# Fitting a nanobody to a bacterial zinc ribbon protein

The target is a putative zinc ribbon domain-containing protein from bacteria: MEKTYKNCQSCGMPLNKDKNGGGTNADGTKSRMFCSKCFENGNFTLPDITVDEMKELVKGKLKEFGFPGFLAGFFTKGIPKLERWKNN

The starting binder is a nanobody: QVQLVESGGGLVQAGGSLRLSCAASGFTSSDPNMNWFRRAPGKEREFVAAIPGGGGITFYTDSVQGRFTISRDHAKNTVSLQMNSLRPEDTAVYYCAALDWEDDSMVLYWGQGTRVTVSA

A model of the two together, with the target as the first chain:
């Protein structure tokens, strides 16, 4: 049985909120792991981004909403645990 | 859809207390990150308190630490802000806010706000 994910394993977004129904695998089918912003045609859209850079992108958005930096850090501490980043 | 409805605002004398409530519905997550922000007259909206999902850890802005308490009632899907030792500078419209996602974007959902006025 294949594992089903609720959140994008690259950036953390809930997959059921992806208007496009997930990223695309190389064969054109929808990814069960990655959102459409992160994953196209079997490849990551930002293949060279580091986990630290991904965390900073998400923190930047949170700070735009008005969250203080310590709370933005708390919200993003789970990103390194996502499947994309576990073997890095 | 996510709906957030605040209540409990009003007029109170300095040193008094108020308890704000936020009825929350429509979340994707069973335990969403819930927050209070406020906007004082002539100022930008500022963070007040947060109760992120997953275990009751809470965060506060420095000016309210020790005076305000955020809490969550999972059975009623409500988030509350107990405000004690109120000061005139706490006068603001208080907004309940929930962090979630929409169309590949992180979104902060807002209630309409409840007014708190603290008189000298």
């Amino acid at each position: 049985m294949e594992k089903t994910y609720k959140n994008c394993q690259s950036c953390g977004m809930p997959l059921n909120k992806d208007k496009n129904g997930g990223g695309t695998n190389a064969d054109g089918t929808k990814s069960r792991m990655f959102c459409s912003k992160c994953f196209e045609n079997g490849n990551f859209t930002l293949p060279d981004i580091t986990v630290d850079e991904m965390k900073e992108l998400v923190k930047g958005k949170l700070k735009e909403f008005g969250f203080p930096g310590f709370l933005a850090g708390f919200f993003t501490k789970g990103i390194p645990k996502l499947e994309r980043w576990k073997n890095n | 859809q996510v709906q957030l409805v605040e209540s409990g605002g009003g007029l109170v004398q300095a040193g008094g207390s108020l308890r704000l409530s936020c009825a929350a519905s429509g979340f994707t997550s069973s335990d969403p990150n819930m927050n209070w922000f406020r906007r004082a007259p002539g100022k930008e909206r500022e963070f007040v308190a947060a109760i992120p999902g997953g275990g009751g850890i809470t965060f506060y802005t420095d000016s309210v630490q020790g005076r305000f308490t955020i809490s969550r009632d999972h059975a009623k899907n409500t988030v509350s802000l107990q405000m004690n030792s109120l000061r005139p500078e706490d006068t603001a419209v208080y907004y309940c806010a929930a962090l979630d996602w929409e169309d590949d974007s992180m979104v902060l959902y807002w209630g309409q706000g409840t007014r708190v006025t603290v008189s000298a």

The site has two parts. Target residues Leu62, Phe65, Phe67, Phe70, Leu71, Phe74 and Phe75 form a hydrophobic patch, covered by the nanobody's three binding loops (CDRs) and its framework residues Phe37 and Phe47. Nearby, CDR3 reaches a mixed surface where the target's Met13 and Pro14 lie among the charged Lys17, Asp18, Lys19 and Lys37. Numbering is sequential along each chain.

All structures here, and all verdicts on binding, come from computation rather than experiment. Each variant is built from and compared with the reference, the best design so far.

1. Changing threonine 28 to serine and aspartate 103 to asparagine leaves the ranking about the same. In CDR1, serine keeps the hydrogen bond to target Lys17 but loses threonine's packing against it. In CDR3, Asn103 still touches target Lys19 but lacks the backbone hydrogen bond to Lys17. These losses seem tolerable together, and the starting design remains the reference.

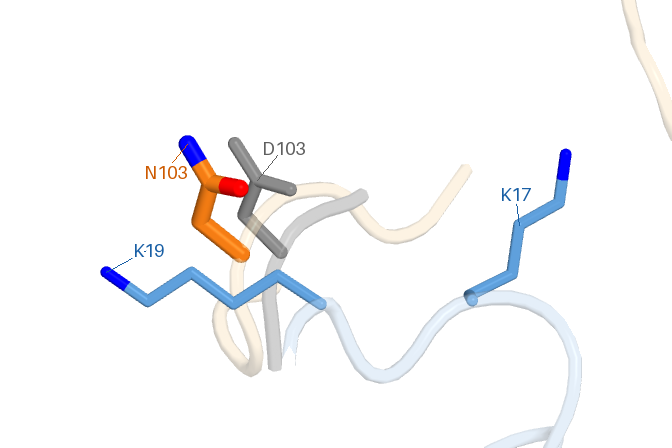
Aspartate 103 to asparagine, with the old side chain in gray, the new one in orange, and target residues Lys17 and Lys19 in blue. In every panel, a dashed line is a polar contact in that particular model; the description keeps to bonds found in a majority of the models.

2. With phenylalanine 59 to glutamate and methionine 106 to glutamine, predicted affinity falls. In the reference, Phe59 of CDR2 rests against target Phe70, Leu71 and Phe74, while Met106 of CDR3 meets target Lys61, Leu62 and Phe65. The variant cannot be placed reliably, but polar side chains are probably a poor match for these greasy surfaces.

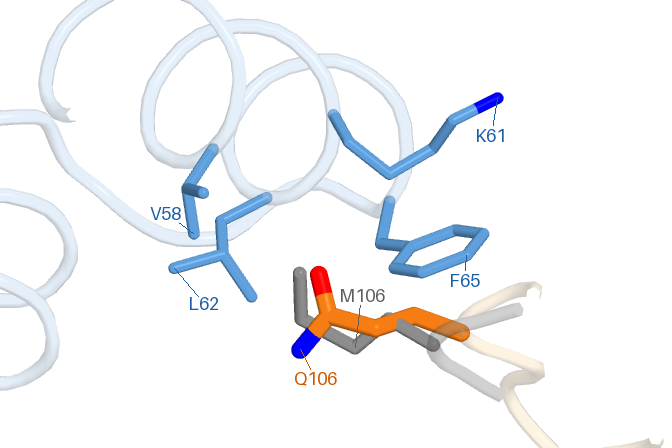
Methionine 106 to glutamine, beside target Val58, Lys61, Leu62 and Phe65.

3. Asparagine 35 to leucine, paired with phenylalanine 59 to leucine, ranks worse. Asn35 of CDR1 originally touches target Phe67, and the new contacts are too uncertain to describe. Both replacements are hydrophobic, so that property alone seems insufficient. Leucine may miss the broad ring contact at 59, or fit poorly at 35.

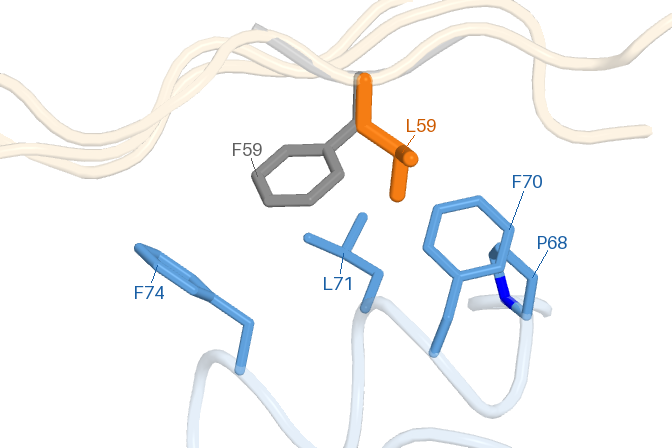
Phenylalanine 59 to leucine, overlaid on the reference pose near target Pro68, Phe70, Leu71 and Phe74.

4. Changing isoleucine 57 to tyrosine and phenylalanine 59 to lysine is computed to be unfavorable. Both original CDR2 residues lean on target Phe74, and no dependable binding geometry emerges for their replacements. Every variant that removes Phe59 has fallen behind, which suggests its ring matters, although it is never changed alone.

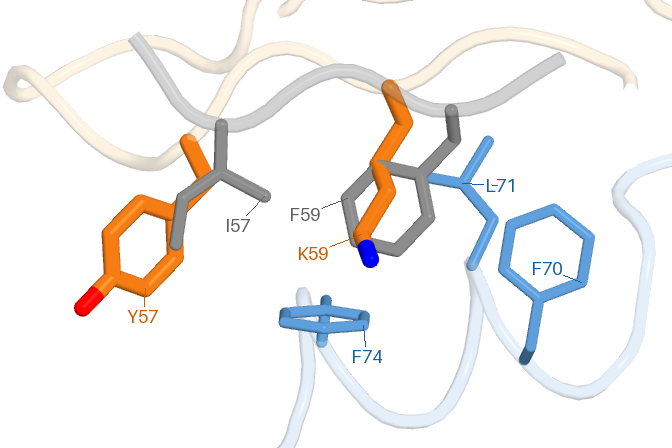
Isoleucine 57 to tyrosine and phenylalanine 59 to lysine, with target Phe70, Leu71 and Phe74.

5. The variant with serine 105 to isoleucine and methionine 106 to glutamate ranks worse. Ser105 only grazes target Lys37, so it has little contact to lose. The new complex is uncertain, but a plausible cost is the carboxylate at 106, where methionine had covered target Leu62 and Phe65.

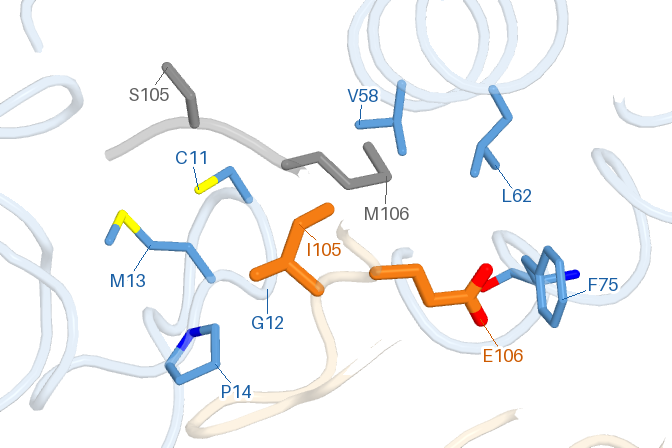
Serine 105 to isoleucine and methionine 106 to glutamate, overlaid on the reference pose with target residues including Met13, Pro14, Leu62 and Phe75.

6. Leucine 99 to phenylalanine and leucine 108 to aspartate together lower predicted affinity. In CDR3, Leu99 nestles among target Leu62, Phe65, Phe67 and Phe75, and Leu108 adds contact with Phe65 and Phe67. The model gives no clear placement for the variant. A ring may crowd the first position, and burying a charge at the second would be costly.

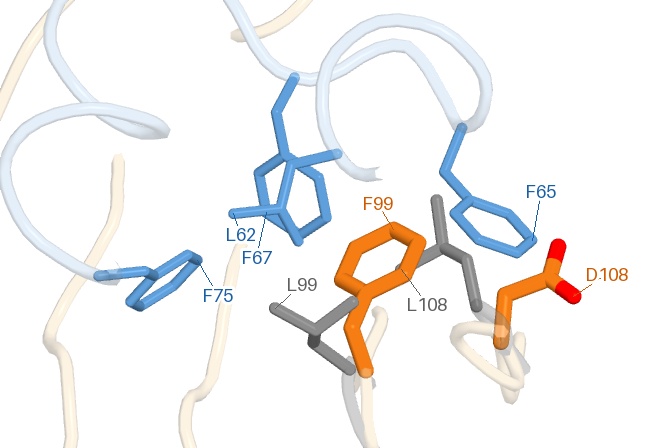
Leucine 99 to phenylalanine and leucine 108 to aspartate, with target Leu62, Phe65, Phe67 and Phe75.

7. With tryptophan 101 to tyrosine and aspartate 104 to valine, predicted affinity rises sharply. Tyrosine preserves tryptophan's contacts with target Met13, Pro14 and Lys17. Asp104 had sat near the like charge of target Asp18, whereas valine packs against that residue and still touches Met13 and Lys37, though a backbone hydrogen bond to Lys37 is lost. The binder's Asp103 gains a hydrogen bond to the backbone of target Lys19, while itself coming close to Asp18. Relief of repulsion at 104 is a reasonable explanation, but neither change is tested alone. Both are carried into the new reference.

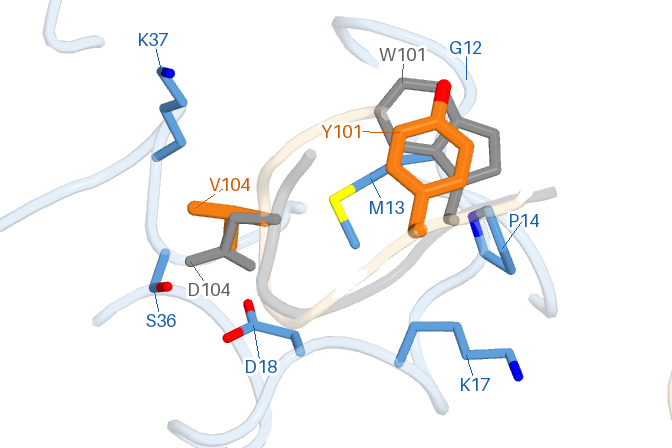
Tryptophan 101 to tyrosine and aspartate 104 to valine, with target residues including Met13, Pro14, Lys17, Asp18 and Lys37.

8. Changing asparagine 33 to proline and tyrosine 101 back to tryptophan ranks worse. Proline keeps the CDR1 contact with target Phe75, and tryptophan keeps tyrosine's partners while adding a backbone hydrogen bond to target Lys17. Elsewhere, binder Thr28 gains packing against Lys17, but Leu99 loses touch with target Phe67. Proline may distort its surroundings, or tyrosine may be the better fit at 101.

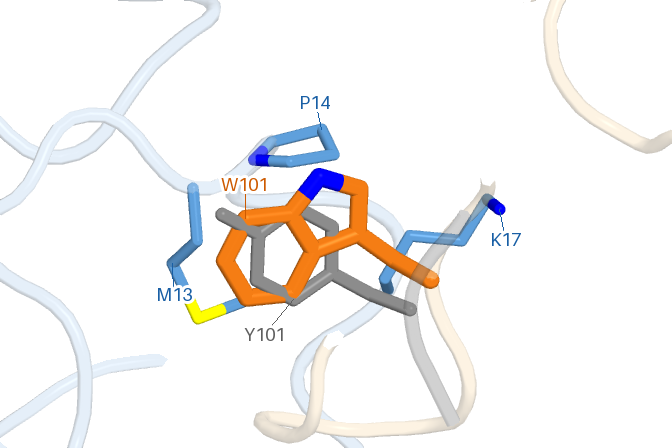
Tyrosine 101 to tryptophan, beside target Met13, Pro14 and Lys17.

9. Leucine 99 to phenylalanine, combined with methionine 106 to tyrosine, is computed to be strongly unfavorable. Both original side chains lie against target Leu62 and Phe65, and the variant has no trustworthy pose. An aromatic patch does not necessarily welcome more rings, and these two may be too bulky or rigid for the space.

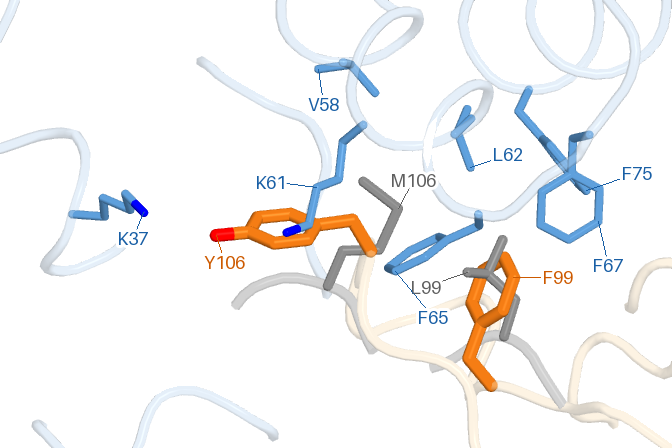
Leucine 99 to phenylalanine and methionine 106 to tyrosine, overlaid on the reference pose with target residues including Lys61, Leu62, Phe65, Phe67 and Phe75.

10. Proline 52 to aspartate with valine 104 to alanine ranks far worse. Pro52 of CDR2 had touched target Phe74 and Phe75, while aspartate finds no stable partner. Alanine still meets target Met13 and Lys37 but no longer reaches Asp18, and binder Asp103 loses its hydrogen bond to the target's Lys19 backbone. A charge near the aromatic patch and thinner packing at 104 could both contribute.

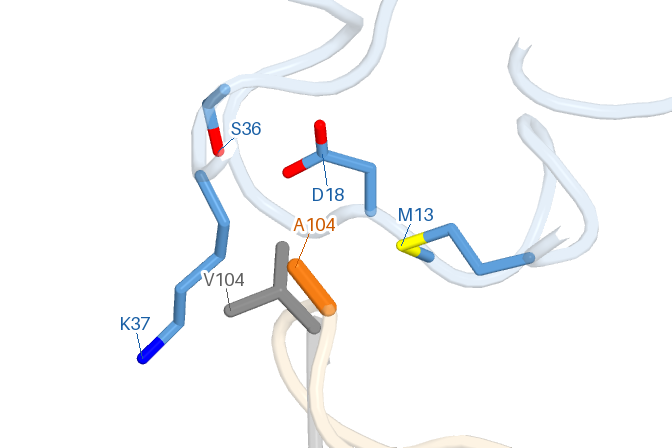
Valine 104 to alanine, among target Met13, Asp18, Ser36 and Lys37.

11. After changing leucine 99 to asparagine and tyrosine 101 to arginine, predicted affinity falls steeply. The new contacts cannot be assigned with confidence. Asparagine is close to leucine in size but presumably too polar for the target's phenylalanine cluster. Arginine removes the ring lying on target Met13 and Pro14, and may be repelled by Lys17.

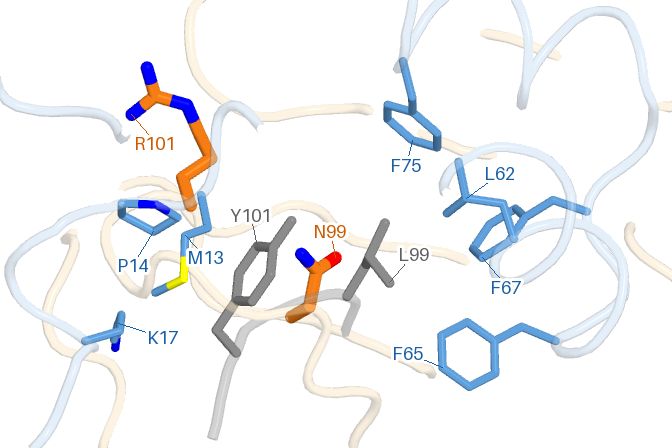
Leucine 99 to asparagine and tyrosine 101 to arginine, overlaid on the reference pose with target Met13, Pro14, Lys17, Leu62, Phe65, Phe67 and Phe75.

12. The variant with proline 52 to asparagine and serine 105 to glutamate ranks better. Where serine had no lasting contact, glutamate forms a salt bridge with target Lys37. Asparagine gives up proline's contacts with target Phe74 and Phe75 and makes no steady ones of its own, so that packing appears dispensable. The salt bridge is the visible gain, though asparagine could also help by altering the loop. Both changes join the reference.

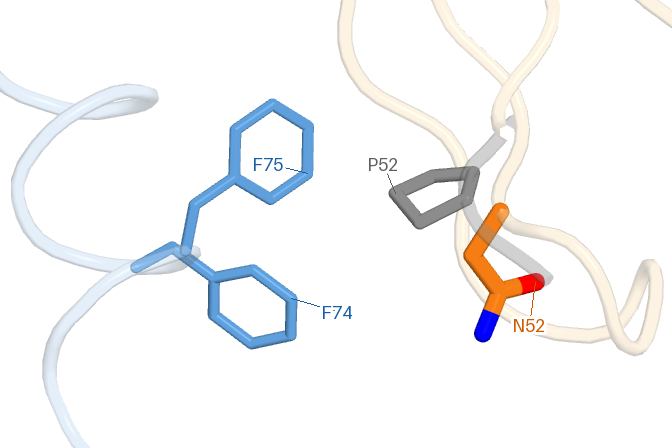
Proline 52 to asparagine, shown with target Phe74 and Phe75.

13. Asparagine 33 to proline and methionine 106 to leucine are computed to be unfavorable as a pair. Position 33 still touches target Phe75, and leucine keeps target Leu62 and Phe65 but loses Lys61. Binder Thr28 gains a hydrogen bond and packing with target Lys17. The contacts do not clearly explain the decline, although Pro33 has now appeared in two variants that rank worse.

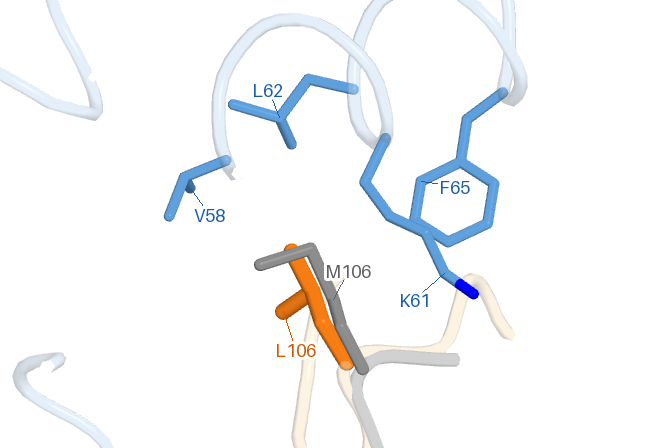
Methionine 106 to leucine, beside target Val58, Lys61, Leu62 and Phe65.

14. Changing alanine 50 to tyrosine and glutamate 105 to tryptophan ranks far worse. Ala50 of CDR2 only brushes target Leu71, whereas tyrosine presses against both Leu71 and Phe75. However, binder Asn33 and Leu99 lose contact with Phe75, as though displaced. Tryptophan replaces the salt bridge to target Lys37 with simple packing, and binder Asp103 loses its hydrogen bond to the target's Lys19 backbone. A new salt bridge from binder Glu102 to Lys19 and a hydrogen bond from Thr28 to target Lys17 apparently cannot compensate.

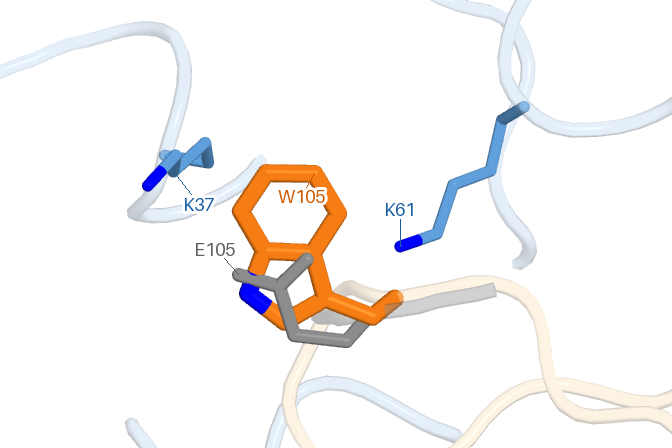
Glutamate 105 to tryptophan, with target Lys37 and Lys61.

15. With isoleucine 57 to arginine and methionine 106 to leucine, predicted affinity is essentially unchanged. Arginine maintains the contact with target Phe74, and leucine again holds target Leu62 and Phe65 without Lys61. Unless the two effects cancel, leucine is acceptable at 106, which points toward Pro33 as the problem in variant 13. Neither change is kept.

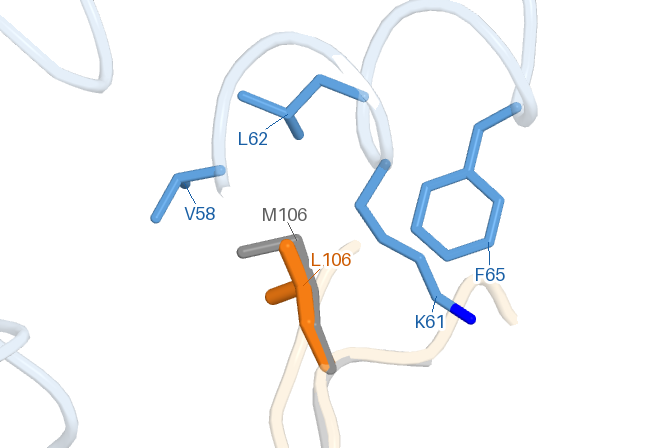
Methionine 106 to leucine in this variant, with target Val58, Lys61, Leu62 and Phe65.

16. Methionine 106 to tyrosine plus leucine 108 to valine brings a large drop in predicted affinity. The original pair covers target Lys61, Leu62, Phe65 and Phe67, but the variant's placement is unresolved. Tyrosine may be too large, as suspected in variant 9, and valine may be too short to reach the rings.

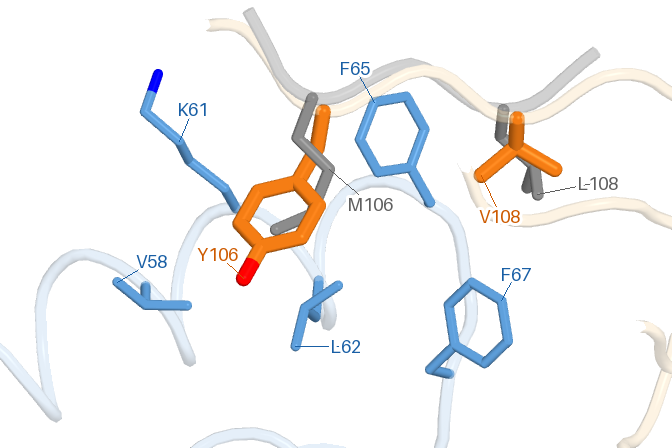
Methionine 106 to tyrosine and leucine 108 to valine, with target Val58, Lys61, Leu62, Phe65 and Phe67.

The best design overall is variant 12, which carries proline 52 to asparagine, tryptophan 101 to tyrosine, aspartate 104 to valine and serine 105 to glutamate. It ranks far better than the start, and its interface is predicted with moderate confidence.

Its sequence is: QVQLVESGGGLVQAGGSLRLSCAASGFTSSDPNMNWFRRAPGKEREFVAAINGGGGITFYTDSVQGRFTISRDHAKNTVSLQMNSLRPEDTAVYYCAALDYEDVEMVLYWGQGTRVTVSA

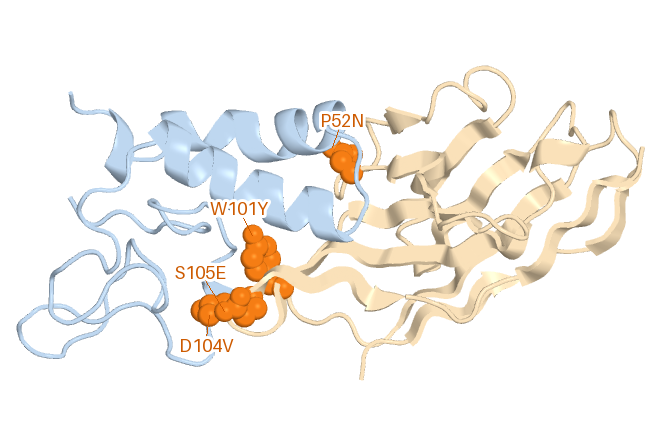
The final complex, with the target in pale blue, the binder in pale orange, and side chains that differ from the start as orange spheres.

On the target's hydrophobic patch, the predictions favor a binder with aromatic rings at 37, 47 and 59 and medium-sized, nonaromatic hydrophobic side chains at 99, 106 and 108. The case for Phe37 and Phe47 rests on contacts alone, and position 57 appears to accept either isoleucine or arginine. On the mixed surface, the favored combination is tyrosine at 101 over target Met13 and Pro14, neutral valine at 104 beside target Asp18, and glutamate at 105 paired with target Lys37.

Because the changes come in pairs, the cautions are inferences. The predictions argue against polar or charged replacements at binder positions 59, 99, 106 and 108, bulky rings at 50, 99 and 106, proline at 33, and a negative charge at 104. They favor keeping the snug hydrophobic core and matching the charges around its edge.